User: The target is an AbrB/MazE/SpoVT family DNA-binding domain-containing protein from Methanotrichaceae. Where does this 68-residue minibinder sit on it?

Target: MSEAEKFEFEAEVDGEGRIRIPGDVQKASGAFTDSIVTIKMKPIMDKEKMPVEMHPKMPENFEFTDQVDEEAFVRIPEMIRKSSGVSSGFTISASVEHVLREEKKQAVYKYQFLDKVDAEGRITIPELIRSSAGISSGNVVSIRLRHVLDSENKPIERIEEYVEKFDFSSQVDEEGRITIPDDIRESVPIALGSVVTVKMEQVLD

Starting binder: SIEELIEELSELMSENDGFLQIAPYKDDPDGDPYLIAAWQENDSMSDEVIEKVDELVDKIMIEFLKEQ

This is the structural model for those sequences.
Amino acid sequence: MSEAEKFEFEAEVDGEGRIRIPGDVQKASGAFTDSIVTIKMKPIMDKEKMPVEMHPKMPENFEFTDQVDEEAFVRIPEMIRKSSGVSSGFTISASVEHVLREEKKQAVYKYQFLDKVDAEGRITIPELIRSSAGISSGNVVSIRLRHVLDSENKPIERIEEYVEKFDFSSQVDEEGRITIPDDIRESVPIALGSVVTVKMEQVLD
Amino acid sequence: SIEELIEELSELMSENDGFLQIAPYKDDPDGDPYLIAAWQENDSMSDEVIEKVDELVDKIMIEFLKEQ
């Protein structure tokens, strides 16, 4: 376990999607300018000071990693902001969970999401992921797919062992979709409405 | 719990200086949300660490579905 202590604070989101780490939290956690930090957060009030209600099945908190800027701000990733509805004027409950020991060379992000397979055996990559990864029509992605629920939302028999993992590459179409190869769909009866986990990264030249 | 799995993943990524994002996803404003994970692997991560990250992310997604 990291020995970084949790340091809690409340902050208002600014017009650039940032929150400021208070000076006392900076000192206690070691989260100073240029530090790379992991923040655990949840929105608590909207811009009109009304409580934010999260869907009861979601985890209470979301996490992200960012570099603290010269004015002690971190930026909430666009993916979190767009998906949670957090915008300027929201109040966030946050904590510094970890201060990373060293800066690493950036690698390509990997993504994992769930999706329901359509009638043509396709998966739609969420717009949030396409925007974040810079994925557009014609790009090729590397996919690891696992059939998780059948078309009636029942678990596939060996779900806890992730019965079969299918690796393939696919070209993204004009609507942000990828096609599951026919040989995979035939060997595992993935039907309309089946739920799959999708792990992906863009294949760069 | 899903929260415990997320904490375990967060600690593993932090120990290896990796970036992590866990976010909600909703493609239907009236529908149930899904969960998205995004993370970076870096040059210094061993194959064992990479495999453990893979397993934790998978467990988080499956645990989320089981709690539906």

Model: The binder's first strand pairs with the target backbone at Glu63 and Thr65, and its second at Lys110 and Gln112. Its first helix lies by target His98 and Arg101, and its second by target Leu114, Arg146 and Lys199. All structures here are predicted, and the binding outcomes are computed from their interfaces rather than measured.

User: What does P33Y+L65I do? Binder Pro33, in a loop, touches target His55 and Met58, while Leu65, in the second helix, touches target Leu114 and Leu149.

Model: Predicted affinity is higher, so this variant becomes the parent, the design that mutations are made on and compared with. Tyr33 keeps the proline's partners, and Ile65 touches target Leu114 and Asn153. The larger ring may cover its patch better, but either mutation could be responsible.

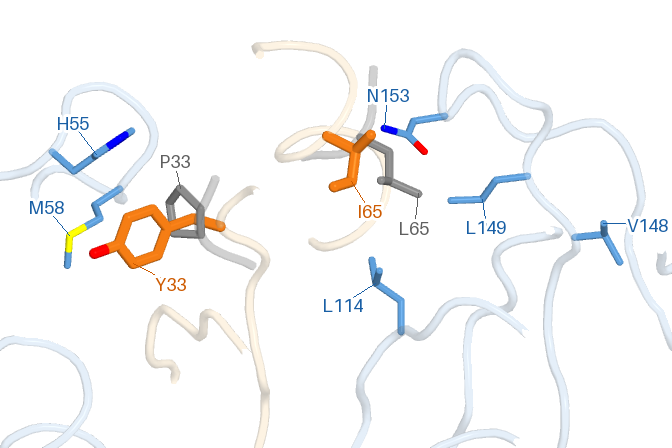
P33Y+L65I near target His55, Met58, Leu114, Leu149 and Asn153, with old side chains gray, new ones orange and target residues blue. Throughout, dashed lines are the polar contacts of just the one model drawn; the text counts only contacts that most of the models share.

User: And S10Y+P24S? Ser10, in the first helix, hydrogen-bonds to target Glu63 and His98. Pro24, in the first strand, contacts target Met58, Phe62 and Ser83.

Model: The pair is expected to hurt, and the parent stays. The binder shifts, Tyr10 trades the hydrogen bonds for contact with target Pro59, and Ser24 keeps only target Met58. Tyrosine may be too bulky for the serine's polar site.

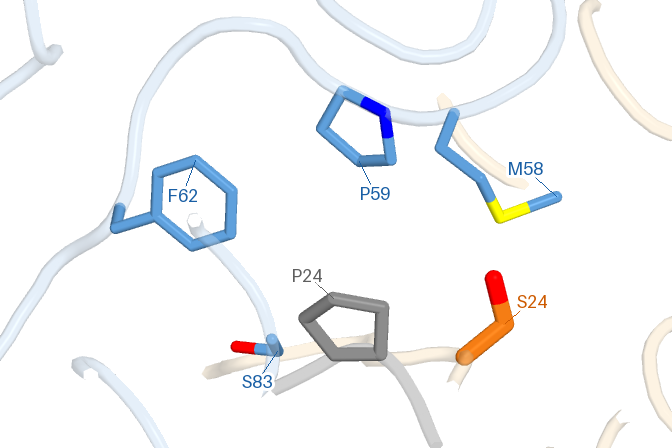
P24S beside target Met58, Pro59, Phe62 and Ser83.

User: What about P24I+M61F? It changes that same proline, plus Met61, which rests against target Gln112 from the second helix.

Model: This variant has higher predicted affinity and becomes the parent. Ile24 keeps only target Met58, but Phe61 spreads across target Gln112, Phe113, Leu114 and Thr197. That broader aromatic packing is a plausible cause, though neither mutation is tested alone.

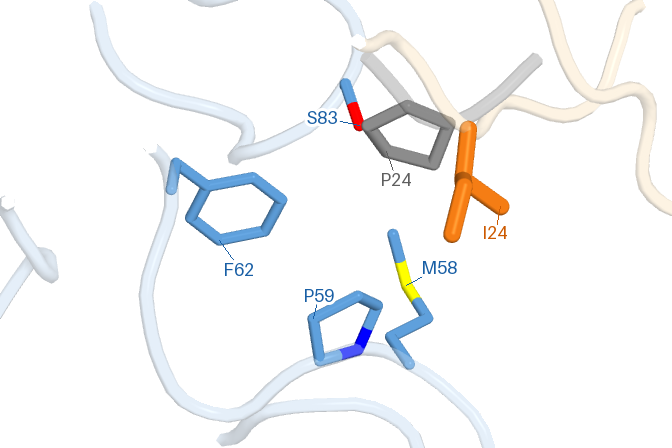
P24I beside target Met58, Pro59, Phe62 and Ser83.

User: How does A37Y+E41Y fare? Ala37, in the second strand, pairs with the backbone of target Gln112, and loop residue Glu41 forms a salt bridge with target Lys110.

Model: Predicted affinity is much lower. Tyr37 keeps the pairing, while Tyr41 touches the lysine without a charge to attract it. Binder Asp54 and Asp58 also lose contacts with target Lys199. Lost charge pairing may explain this, as may the bulk of Tyr37.

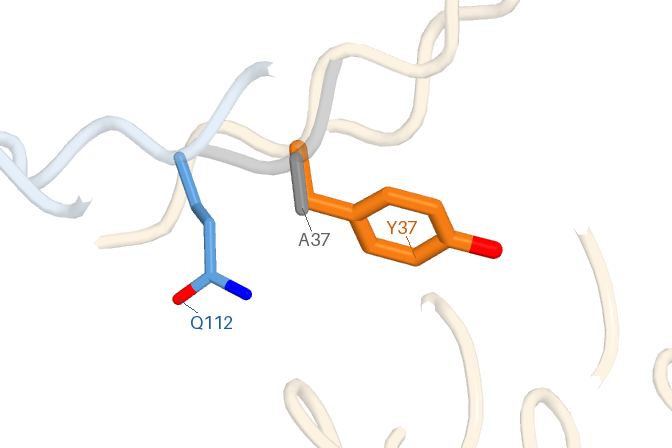
A37Y with target Gln112.

User: What happens with F64Y? In the parent, this second-helix phenylalanine leans on target Leu114.

Model: It is expected to hurt. Tyr64 touches the same leucine, so the contacts don't explain the result. Perhaps the added hydroxyl is poorly suited to nonpolar surroundings.

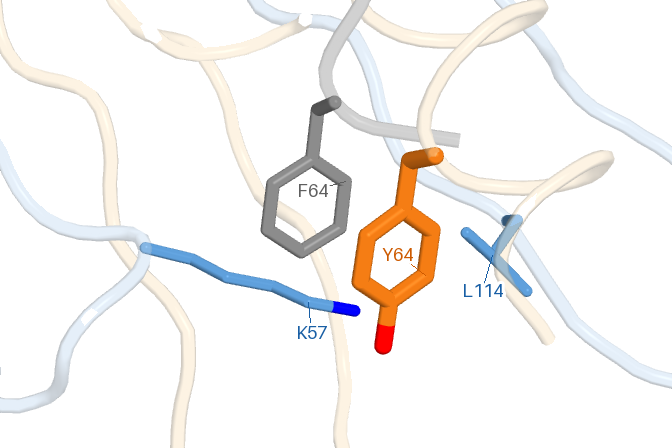
F64Y with target Lys57 and Leu114.

User: And I6F? Ile6, in the first helix, has no consistent target contact in the parent.

Model: Predicted affinity is lower. Phe6 reaches target Pro59, but binder Asp54 loses a backbone hydrogen bond to target Lys199. The ring may disturb the fit more than its new contact repays.

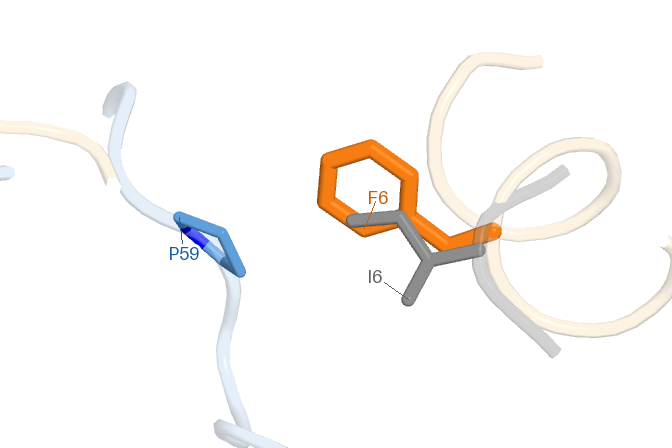
I6F with target Pro59.

User: What of Q21N+K26P? Gln21, in the first strand, touches target Pro77 and Ile80 and hydrogen-bonds to target Tyr109. Loop residue Lys26 has no regular partner.

Model: Predicted affinity is about unchanged, and the parent is kept. Asn21 lies against target Met79 and Ile80, Pro26 stays unengaged, and binder Asp17 gains a hydrogen bond to target His98. Gains and losses may cancel.

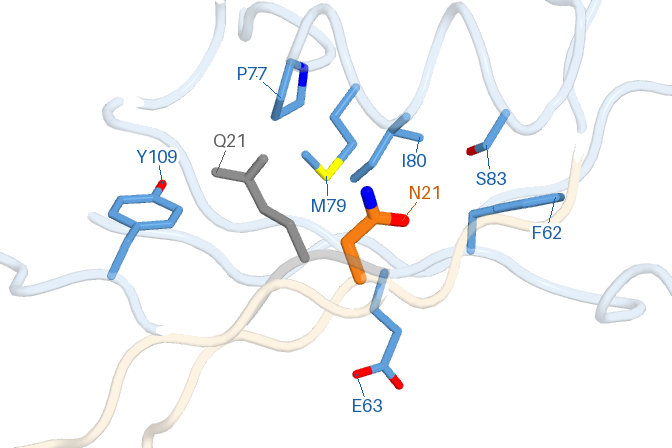
Q21N among target Pro77, Met79, Ile80 and Tyr109.

User: How about E41R+E67D? Glu41 pairs with target Lys110, while Glu67, in the second helix, makes no lasting contact.

Model: These mutations are expected to hurt greatly. Arg41 puts a positive charge beside the lysine, and binder Asp54 and Asp58 again lose contacts with target Lys199. Both variants that remove Glu41 suffer badly, suggesting its negative charge matters, although each carries another mutation.

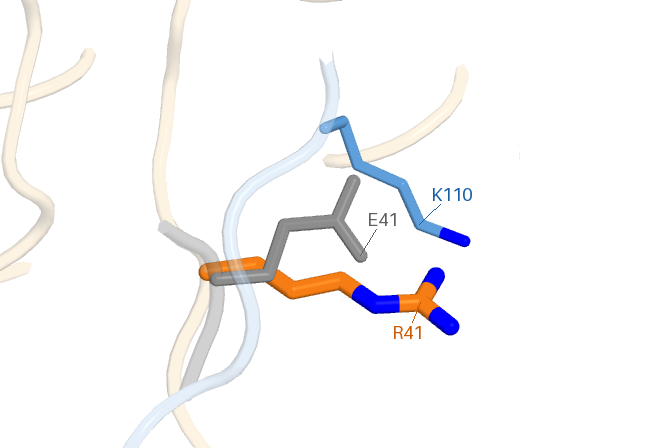
E41R with target Lys110.

User: What does A38G+D54N do? Ala38, in the second strand, touches target Met79, Tyr109 and Tyr111. Asp54, in the second helix, forms a salt bridge with target Lys199.

Model: It lowers predicted affinity. The binder shifts, Gly38 only grazes target Lys110 and Tyr111, and Asn54 hydrogen-bonds to target Lys199 without the salt bridge. Lost packing, a more flexible strand and the missing charge could all contribute.

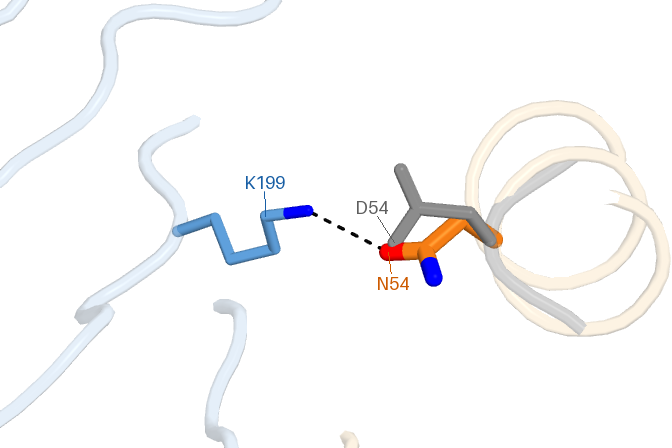
D54N with target Lys199, the old binder laid onto the new pose.

User: And A37I alone, where alanine pairs with the backbone of target Gln112?

Model: That is expected to help greatly, and the variant becomes the parent. Ile37 makes the same pairing, so its own contacts don't explain the gain. Elsewhere, binder Ser10 gains a hydrogen bond to target His98, and binder Glu15 and Asp17 gain them to target Arg101, though Ile65 loses some packing. A branched, nonpolar side chain may steady the strand and seat the whole binder better.

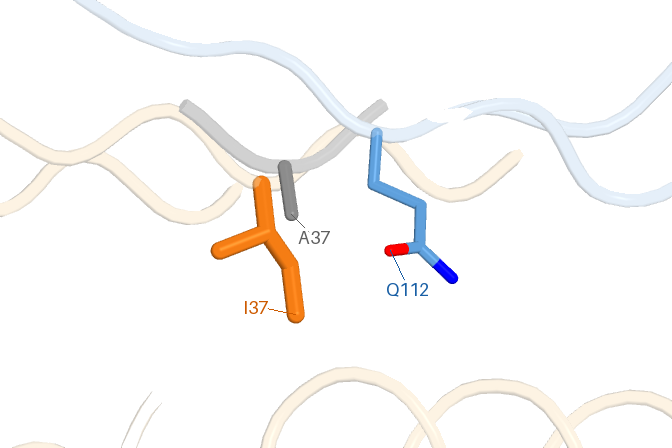
A37I with target Gln112.

User: What about L35P+V57T? Leu35, in the second strand, lightly brushes target Gln112, Phe113 and Leu114. Val57, in the second helix, rests on target Gln112.

Model: Predicted affinity is lower. Thr57 hydrogen-bonds to target Gln112 and Lys199, but Pro35 remains marginal and binder Asp17 loses its salt bridge to target Lys104. Proline may distort the strand, and threonine is generally a poor helix former.

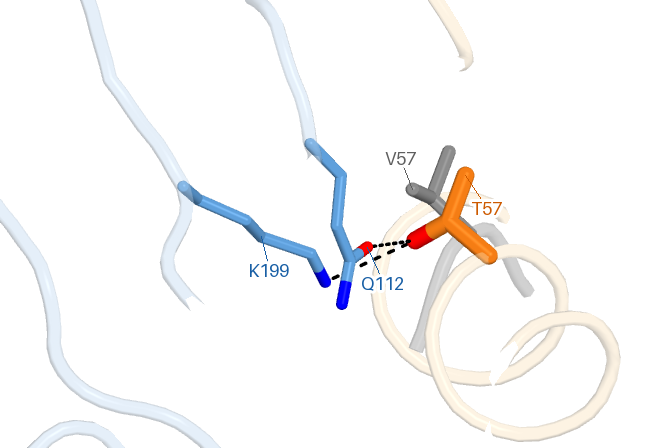
V57T with target Gln112 and Lys199.

User: How does S14W+V57F fare? Ser14, in the first helix, sits against target His98, and Val57 against target Gln112.

Model: The pair is expected to hurt badly. Trp14 extends over target His98, Val99 and Leu100, and Phe57 keeps the valine's partner, but binder Glu15 and Asp17 lose hydrogen bonds to target Arg101. The extra bulk may push that stretch away.

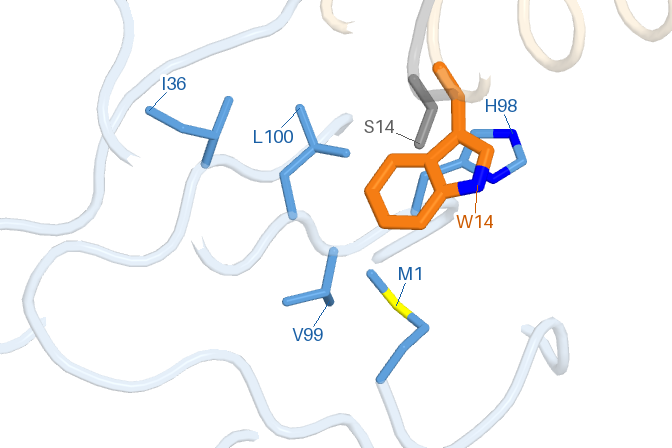
S14W near target His98, Val99 and Leu100.

User: And D17N+K26P? Loop residue Asp17 forms salt bridges with target Arg101 and Lys104 and hydrogen-bonds to the nearby target backbone. Lys26 now touches target His55.

Model: Predicted affinity is far lower. Asn17 contacts only target Glu102, and Pro26 just skims target Met58. The lost salt bridges are the likelier cause, since K26P was tolerated alongside Q21N, although Lys26 had no contact to lose then.

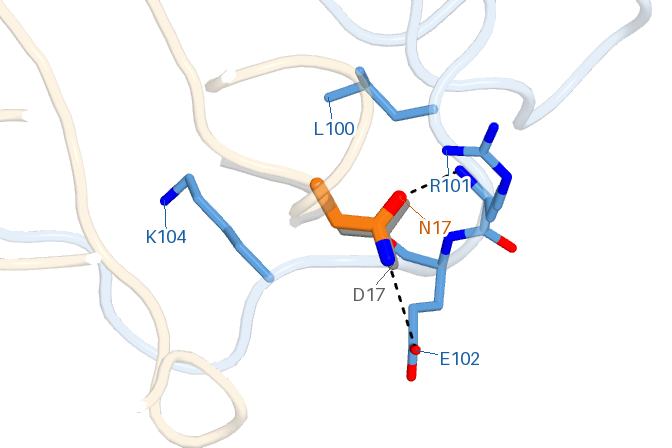
D17N near target Arg101, Glu102 and Lys104.

User: What does I37T do at the position paired with target Gln112?

Model: It is expected to hurt greatly. Thr37 keeps the pairing, but the binder shifts, and its Ser10, Glu11 and Ser14 lose contacts with target His98. Threonine is branched like isoleucine, so branching alone seems insufficient, and nonpolar bulk of the right size probably matters.

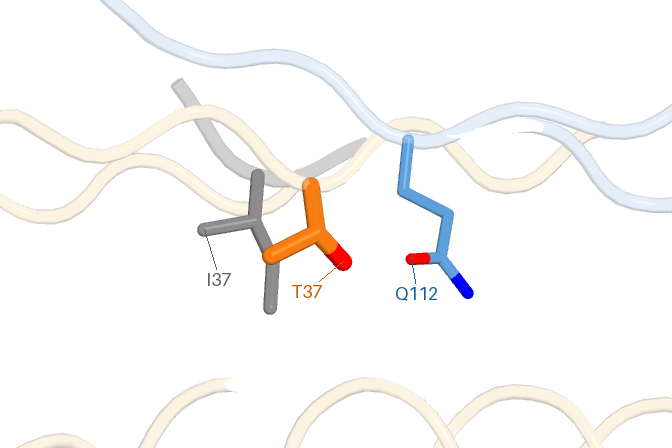
I37T with target Gln112.

User: What about Q21P+A23S in the first strand? Gln21 now contacts target Phe64, Pro77, Met79, Ile80 and Tyr109, and Ala23 touches target Phe62.

Model: This variant's predicted affinity is much lower. The binder moves, Pro21 has no stable contact, Ser23 only grazes target Leu128, and Ser10 loses its hydrogen bonds. Proline lacks both glutamine's reach and a backbone NH, so it may disrupt the strand, though serine could share the blame.

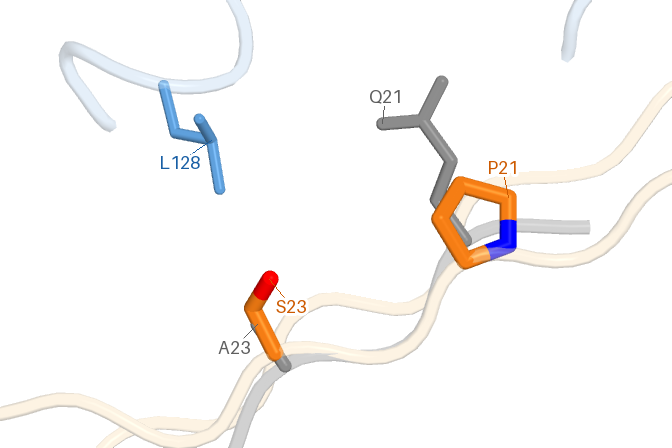
Q21P+A23S with target Leu128, the old binder laid onto the new pose.

User: Which design is best overall?

Model: The one carrying P24I+P33Y+A37I+M61F+L65I. Its predicted affinity is far higher than the starting binder's, and its interface is modelled with confidence.

Final binder: SIEELIEELSELMSENDGFLQIAIYKDDPDGDYYLIIAWQENDSMSDEVIEKVDELVDKIFIEFIKEQ

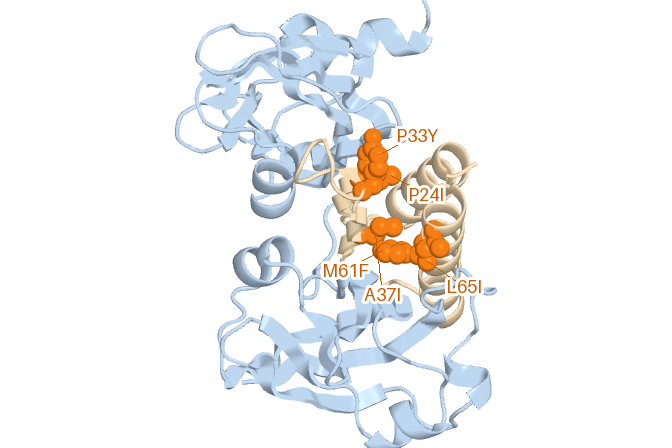
The final complex, with the target pale blue, the binder pale orange and side chains that differ from the start as orange spheres.

User: What does this target want from a binder?

Model: The predictions favor backbone pairing along both strands: binder Leu20, Ile22 and Ile24 with target Thr65, Glu63 and Asn61, and binder Ile37 and Trp39 with target Gln112 and Lys110. The clearest side-chain preference is isoleucine over alanine or threonine at binder position 37.

They also favor acidic residues facing the target's positive charges: binder Asp17 by target Arg101 and Lys104, Glu41 by target Lys110, and Asp54 and Asp58 around target Arg144, Arg146 and Lys199. Aromatic rings cover the nonpolar patches, with binder Phe61 and Phe64 on target Leu114 and Tyr33 on target Met58. Small serines at binder positions 10 and 14 fit beside target His98, while binder Gln21 and Ala38 nestle against target Met79 and Tyr109.

The predictions disfavor removing those acidic charges, adding large rings to the first helix, placing a hydroxyl on binder Phe64, and putting proline at binder position 21 or 35 or glycine at 38. Many of these preferences rest on paired mutations, so they are less certain than those at binder positions 6, 37 and 64.